# A minibinder against an SbtR-like C-terminal domain

The target is an actinomycete protein annotated as containing the C-terminal domain of an SbtR-like transcriptional regulator; the sequence used here may be just one domain of it. The binder is a helical miniprotein of 83 residues.

Target sequence: MKDRGVRDVADAGDLRGLDDVAVGAAGARATAQQGDAWTALVDYLEETMRLQATNRGLRALMCPAGSDYSSVQACRAVVDPCLEQVVELAHRQGTLRPDITARDITYLQVALVGIMDATADAPDAYRRHLALFLDGARLHPAATPAS

Starting binder sequence: GRIKSLIEEAKELIEELKELAENDENIQDIADGLEAFVEAEEEEFPEDDVDEDTPEAKSASPGLAFAIRVLRTFIRKAKAANQ

Co-folded model of the target and the binder:
Amino acid sequence: MKDRGVRDVADAGDLRGLDDVAVGAAGARATAQQGDAWTALVDYLEETMRLQATNRGLRALMCPAGSDYSSVQACRAVVDPCLEQVVELAHRQGTLRPDITARDITYLQVALVGIMDATADAPDAYRRHLALFLDGARLHPAATPAS
Amino acid sequence: GRIKSLIEEAKELIEELKELAENDENIQDIADGLEAFVEAEEEEFPEDDVDEDTPEAKSASPGLAFAIRVLRTFIRKAKAANQ
Repeated sequence: MKDRGVRDVADAGDLRGLDDVAVGAAGARATAQQGDAWTALVDYLEETMRLQATNRGLRALMCPAGSDYSSVQACRAVVDPCLEQVVELAHRQGTLRPDITARDITYLQVALVGIMDATADAPDAYRRHLALFLDGARLHPAATPAS
Repeated sequence: GRIKSLIEEAKELIEELKELAENDENIQDIADGLEAFVEAEEEEFPEDDVDEDTPEAKSASPGLAFAIRVLRTFIRKAKAANQ
């Protein structure tokens, strides 16, 4: 238990994980603007889920009960606009189902953390579910030949 | 106190970032998001005489410290992009 008057999961390591999530979201926005918003979205999701899978403190902070932490609120203030732009660009590029919103992506992350928590013996189990969601969410504006 | 100092520093960094990246809508949106967060924290702590031993004050410092670190990262990136 942490005794510094903050909830029992916030410390310096947890805050660095939040930094990585926020910087990653900004990077995803920049990549999406270069013309490949789908890849930007996928890379962002894979990295942010990997960070939470390997950092229990970060995962605990990002859960719904952690929404009262000021560090999580500050992180979302950066991440939410970035994710909204990535999703908007993916819609414009015709690579993401138009009914999938940034909020759906946020809810996906919550669900995948729930899978992580339920499958400690299979730490990669969430990846299959992420892939299934992405397969269902993706649009192919034209068949792109495999290189 | 410390909360007020963090808020003032964050506001200074927000203004610096907006000036450095005035033509970058992505950076402007990030700065606006952090500004909204900082203003919400300021509303929770409107006076300089905040008791920093309260749970509310102790829980606010990590968020303000996070905002400052992220602002400095984007300021560094914005300076590099302007070279």

The site is mostly helical. One stretch of the target, from L15 to Q33, mixes nonpolar side chains with the charged D19 and R29. Another, from S70 to C82, is rich in small residues. The binder's helix 2 initially lies against R29, Q33 and the second stretch, while its helix 4 reaches both stretches.

All structures and binding outcomes here are in silico predictions from a model, and none has been measured. Each round alters the running best, at first the starting design, and is compared with it.

## The ends of the binding face

Round 1 makes the change N26→E in the binder's helix 2. The asparagine lies against the target's R29, with a backbone hydrogen bond to it, and also hydrogen-bonds to the target's Q33. The variant ranks worse and is set aside. The model cannot place it on the target with confidence. A glutamate near an arginine might seem attractive, but the binder's D29 already pairs with R29, and another charge may be costly to tuck against the target's helix.

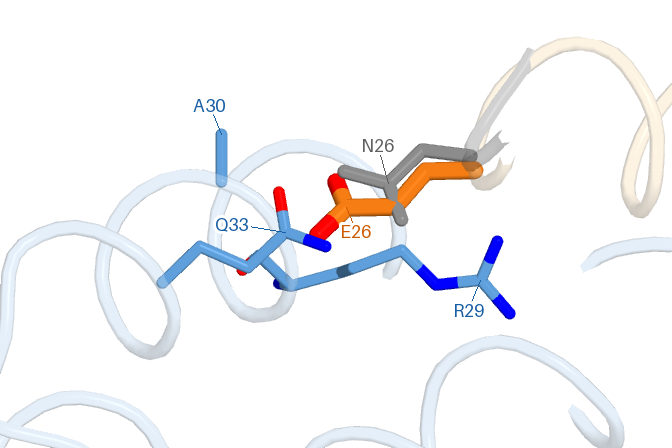
Binder N26→E near target R29, A30 and Q33, with the variant laid onto the earlier pose; in close-ups the old side chain is gray, the new one orange and target residues blue. Each close-up shows one of several predicted models, with close polar atoms joined by dashes; the text goes by what most predictions agree on, which may be fewer bonds.

Round 2 tries K58→F in helix 3, where the lysine makes no lasting contact with the target. Computed binding is essentially unchanged, so the starting design stays. The phenylalanine finds no partner either, and a ring with nothing to rest on presumably adds little.

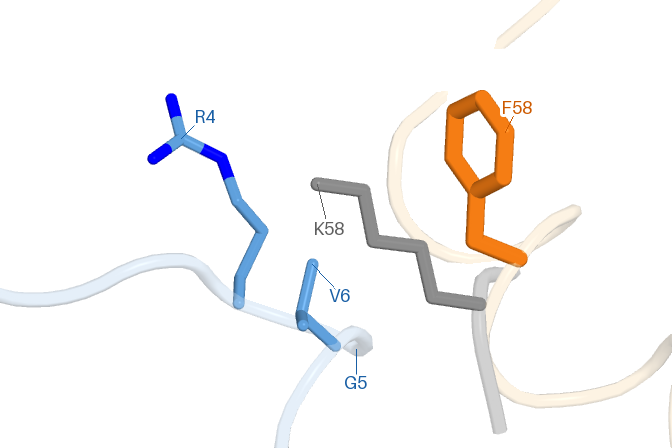
Binder K58→F, shown with target R4, G5 and V6.

In round 3 the change is T73→N, at a helix 4 threonine that only grazes the target's V23. This design is predicted to bind worse and is dropped. No reliable placement emerges. Asparagine is more polar than threonine and lacks its methyl group, so it is probably a poorer neighbor for a valine.

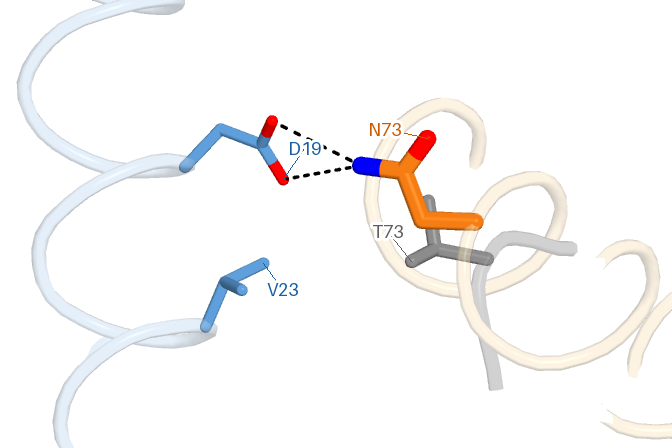
Binder T73→N beside target D19 and V23.

## The middle of the face and helix 3

Round 4 combines F37→N, G63→Y and F66→L. The binder's F37 rests on the target's S70, Q73 and A74, and its G63 makes a backbone hydrogen bond to S70. Its F66 spans both stretches of the target, touching L18, D19, A22, A74 and C75. Computed binding goes down, and none of the changes is kept. The model settles on no trustworthy complex. Losing two broad rings could strip away packing, and a tyrosine in place of glycine could crowd the backbone contact, but this round cannot separate those effects.

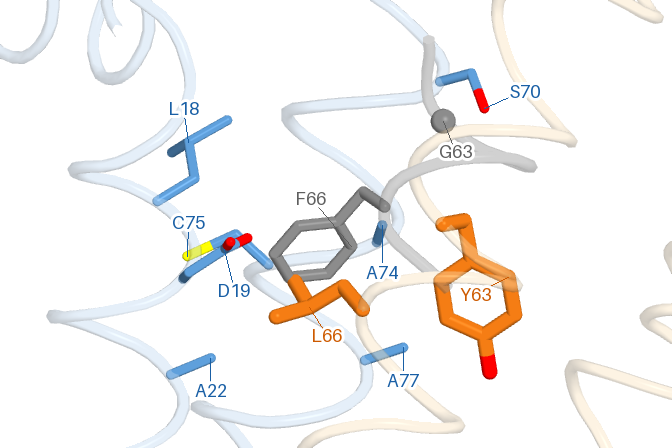
Binder F66→L and G63→Y among target L18, D19, A22, S70, A74, C75 and A77.

Round 5 changes the same helix 3 lysine as round 2, which has no stable partner on the target, this time by K58→Q. The variant ranks better and becomes the running best. Glutamine also stays clear of the target, so contacts do not explain the gain. Nor does simply removing the positive charge, since phenylalanine does that too.

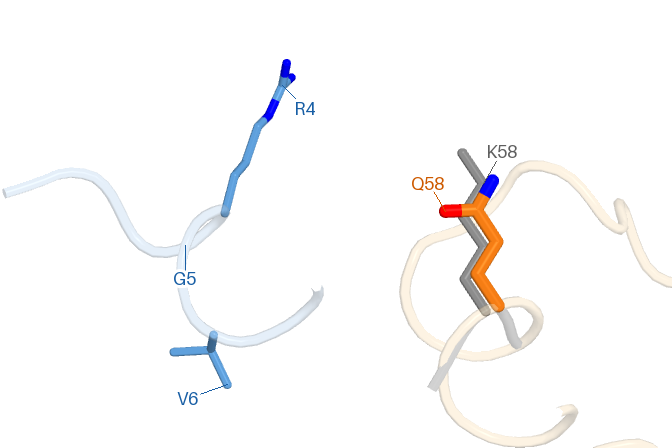
Binder K58→Q, shown with target R4, G5 and V6.

## Helix 2 against the target's R29

Round 6 introduces N26→L. In the running best, this asparagine lies against the target's R29 and hydrogen-bonds to both R29 and Q33. Computed binding goes up, and L26 is carried forward alongside Q58. The leucine gives up the hydrogen bonds and nestles against the target's A26, R29 and A30. Two alanines and the carbon stem of an arginine can form a shallow nonpolar patch, and covering it appears to be worth more than the polar contacts. That would also help explain the result with glutamate.

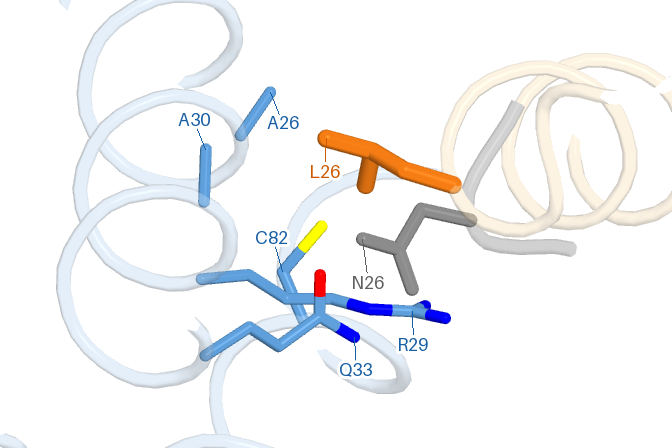
Binder N26→L with target A26, R29, A30, Q33 and C82.

## Helix 4 and the segments leading into it

Round 7 adds a single methyl group with G63→A, at the binder glycine whose backbone hydrogen-bonds to the target's S70. The design ranks far worse, and glycine stays. The model no longer arrives at a dependable pose. The likely reason is that the chains approach too closely here to admit a side chain, which is consistent with round 4, where tyrosine occupies this position.

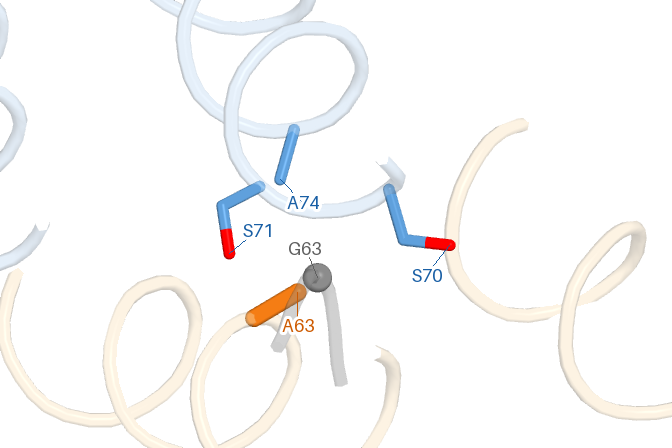
Binder G63→A next to target S70, S71 and A74.

Round 8 makes D48→E, A60→K and T73→I together. The binder's D48 sits in a loop with no persistent target contact. At this point its A60, in helix 3, only brushes the target's S70, and its T73 lightly touches V23. The combination is predicted to bind better, and all three changes join the running best. E48 still has no partner, K60 just reaches the target's R4, and I73 now packs against V23. The new isoleucine–valine contact is a plausible contributor and fits the result with asparagine in round 3, but no variant isolates it.

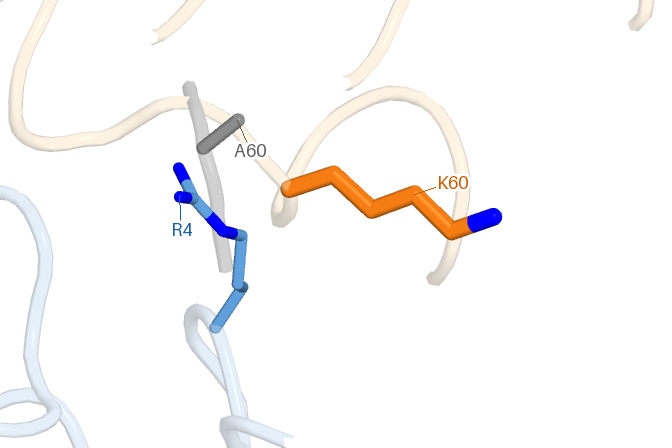
Binder A60→K near target R4, with the old binder laid onto the new pose.

## Charged residues along the interface

Round 9 tests R69→V in helix 4. The arginine lies along the target's L15 and forms a salt bridge with its D19. Computed binding falls sharply, so the change is discarded. Valine makes only glancing contact with D19, and the binder's F37 also loses its packing on the target's S70. Arginine seems to do two jobs, with its stem covering a leucine and its tip pairing with an acid, and valine has neither the length nor the charge.

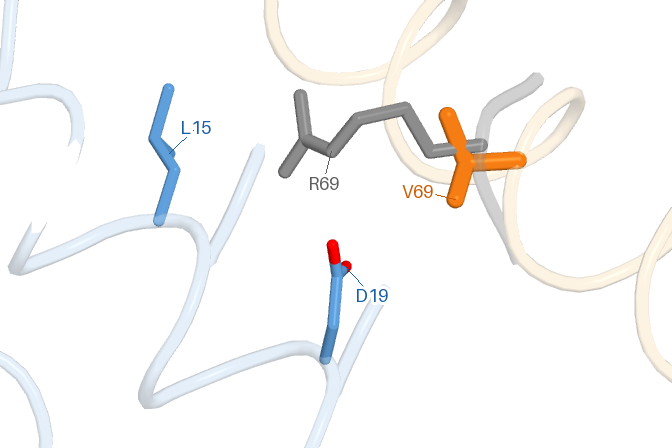
Binder R69→V facing target L15 and D19.

Round 10 makes E25→M, at a helix 2 glutamate that is only marginally in touch with the target's R29. The variant is predicted to bind much worse and is not kept. Methionine makes no consistent target contact. The binder's F74 gains packing on the target's V78, but its L26 comes away from A26 and A30, and its D29 loses the salt bridge with R29. The glutamate's negative charge may help hold this end of the helix near the arginine, despite so little direct contact.

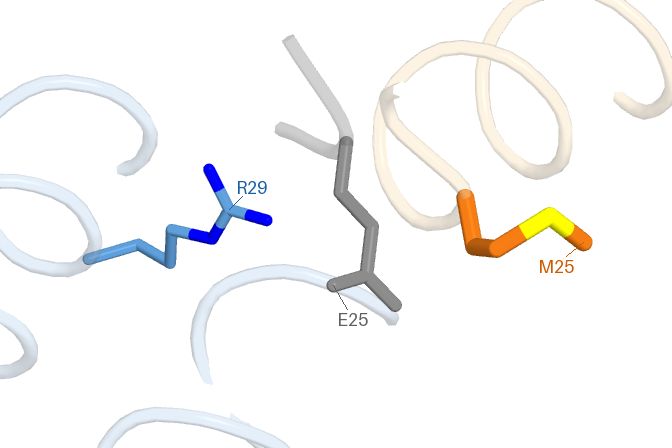
Binder E25→M near target R29.

Round 11 applies R69→M to the binder arginine that covers the target's L15 and pairs with D19. It ranks far worse, leaving the running best as it is. Methionine packs against both L15 and D19 but cannot form a salt bridge. Elsewhere, the binder's F66 picks up L15, while its F74 loses V23. Since a long neutral side chain fares badly just as a short one does, the charge pair is probably what matters most here.

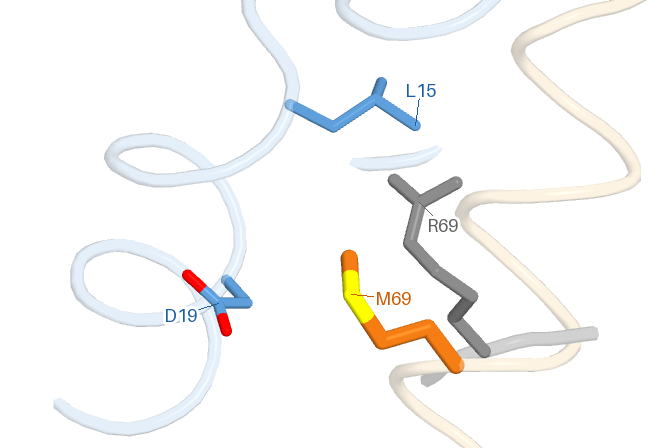
Binder R69→M facing target L15 and D19.

## Across helices 2, 3 and 4

Round 12 brings together L26→W, K60→Q and P62→G. The binder's L26 covers the target's A26, R29 and A30, its K60 skims R4, and its P62 now rests on D8. Computed binding drops steeply, and the set is abandoned. The binder shifts on the target: W26 packs only on R29, Q60 grazes S70, and G62 grazes S71. The binder's E41 gains a hydrogen bond to S70, but G63 loses its own, and F74 leaves V23. Tryptophan may be too large for the patch, or glycine may loosen the start of helix 4; the blame cannot be assigned.

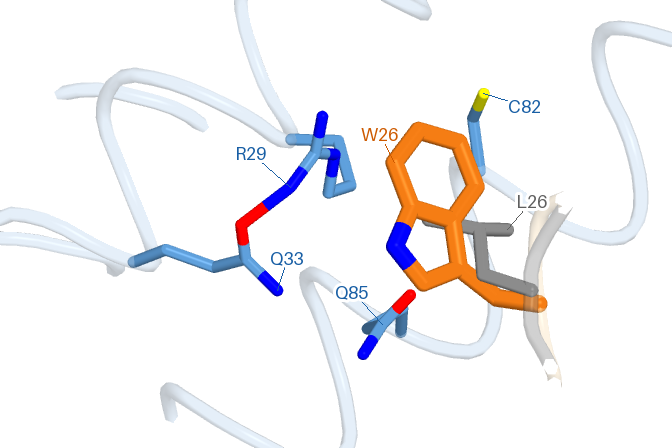
Binder L26→W with target R29, Q33, C82 and Q85, the old binder laid onto the new pose.

Round 13 consists of F37→Y, R69→Y and F74→W. The binder's F37 sits on the target's S70, Q73 and A74, its R69 engages L15 and D19, and its F74 lies on V23 and A26. This design ranks much worse and goes no further. The model offers no convincing arrangement of the two chains. Removing R69 is very costly by itself in rounds 9 and 11 and could account for the result, so little can be concluded about the two enlarged rings.

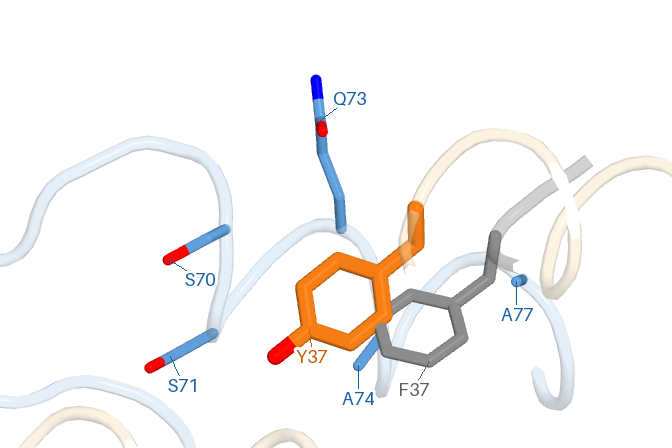
Binder F37→Y with target S70, S71, Q73, A74 and A77.

## The nonpolar side of helix 2

Round 14 tries L26→Y, replacing the leucine that lies on the target's A26, R29 and A30. Predicted binding is far worse, and leucine remains. The position of the binder becomes uncertain. A long, rigid ring probably cannot settle where leucine does, a reading that also fits the tryptophan variant in round 12.

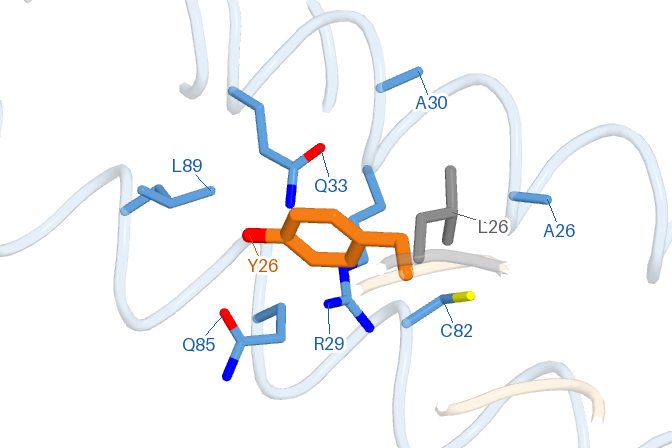
Binder L26→Y with target A26, R29, A30, Q33, C82, Q85 and L89, the variant laid onto the earlier pose.

Round 15 swaps that leucine, on the same target patch, for its isomer with L26→I. The two designs rank about level, so the running best keeps leucine. Isoleucine packs on the target's R29, A30 and Q33, trading A26 for Q33, and the binder's E25 gains a salt bridge with R29. The patch seems to accept either branching pattern in an aliphatic side chain of this size.

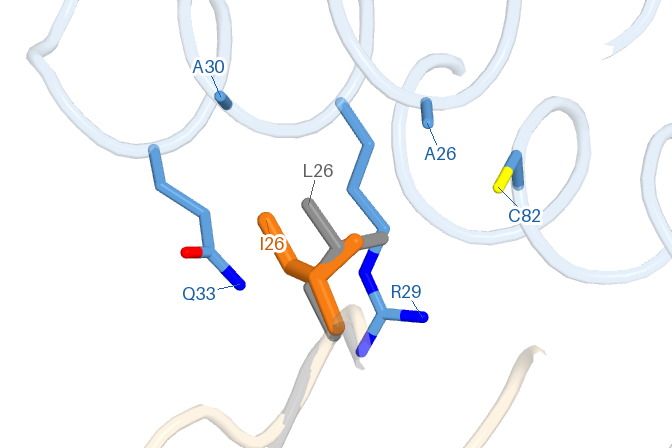
Binder L26→I with target A26, R29, A30, Q33 and C82.

Round 16 makes L26→K, again in place of the leucine covering the target's A26, R29 and A30. Computed binding goes down by a wide margin, and the change is dropped. The pose moves, with lysine lying against the target's G27 and A30. The binder's I30 slides from the target's V78 to A26, and its F37 loses S70 and Q73. A positive charge likely suits neither the alanines nor the neighboring R29.

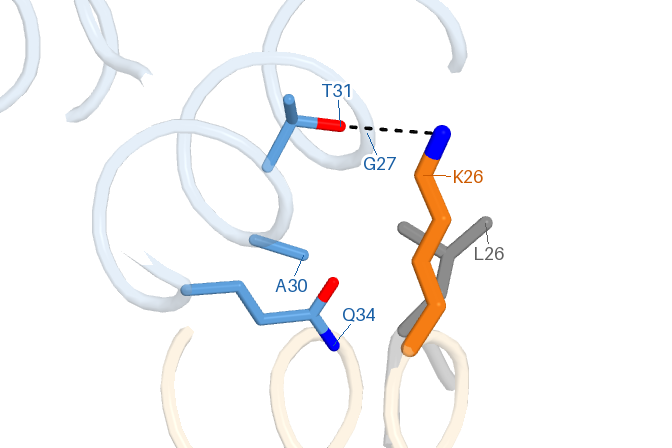
Binder L26→K with target G27, A30, T31 and Q34, the old binder laid onto the new pose.

Round 17 tests L34→M, at a binder leucine that packs against the target's V78. The variant is predicted to bind far worse and is left behind. Methionine still reaches V78, though the binder's F74 loses contact with the target's V23. The more flexible side chain may support the surrounding packing less well, but the contacts account only partly for so large a drop.

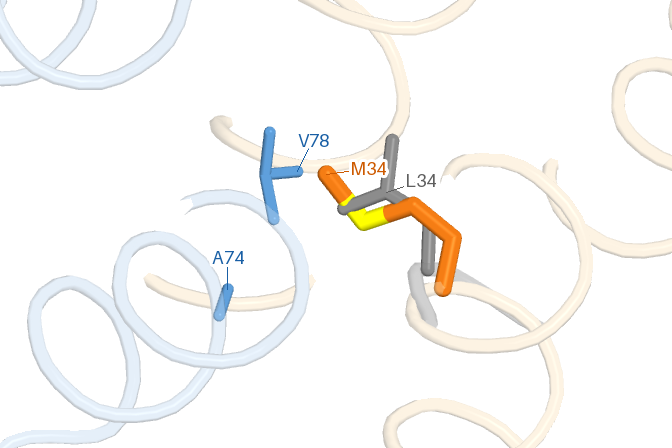
Binder L34→M beside target A74 and V78.

## What this target favors

The best design overall is the one from round 8, carrying N26→L, D48→E, K58→Q, A60→K and T73→I. It ranks far better than the starting design, and its interface is predicted with confidence.

Final binder sequence: GRIKSLIEEAKELIEELKELAENDELIQDIADGLEAFVEAEEEEFPEEDVDEDTPEAQSKSPGLAFAIRVLRIFIRKAKAANQ

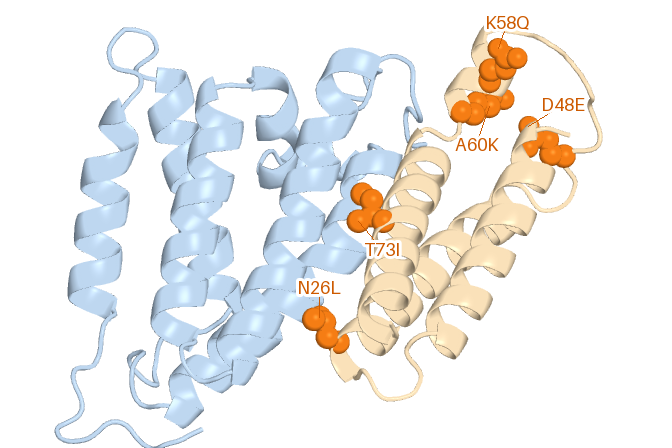
The final complex, with the target in pale blue, the binder in pale orange and the side chains that differ from the start as orange spheres.

The predictions favor a closely fitted nonpolar face with charge pairs around it. On the binder's helix 2, position 26 prefers leucine or isoleucine over the target's A26, R29 and A30. The binder's I30 and L34 cover V78, and its F37 rests on S70, Q73 and A74. On helix 4, F66 bridges the target's two stretches, V70 lies against D19, and I73 and F74 cover V23. The phenylalanines and I73 are supported mainly by their contacts, since their substitutions all come in combination with other changes. Position 63 favors glycine, whose backbone bonds to the target's S70.

Among the charges, the predictions favor arginine at binder position 69, paired with the target's D19, and retaining E25 near the salt bridge between binder D29 and target R29. The final model also pairs the binder's E41 and E44 with the target's R4, with F45 packed against it, though no round changes these residues. Glutamine at binder position 58 is favored for reasons the contacts do not reveal.

The modelled results argue against a charge or a large ring at binder position 26, a side chain at 63, a neutral residue at 69, asparagine at 73, and methionine at 25 or 34.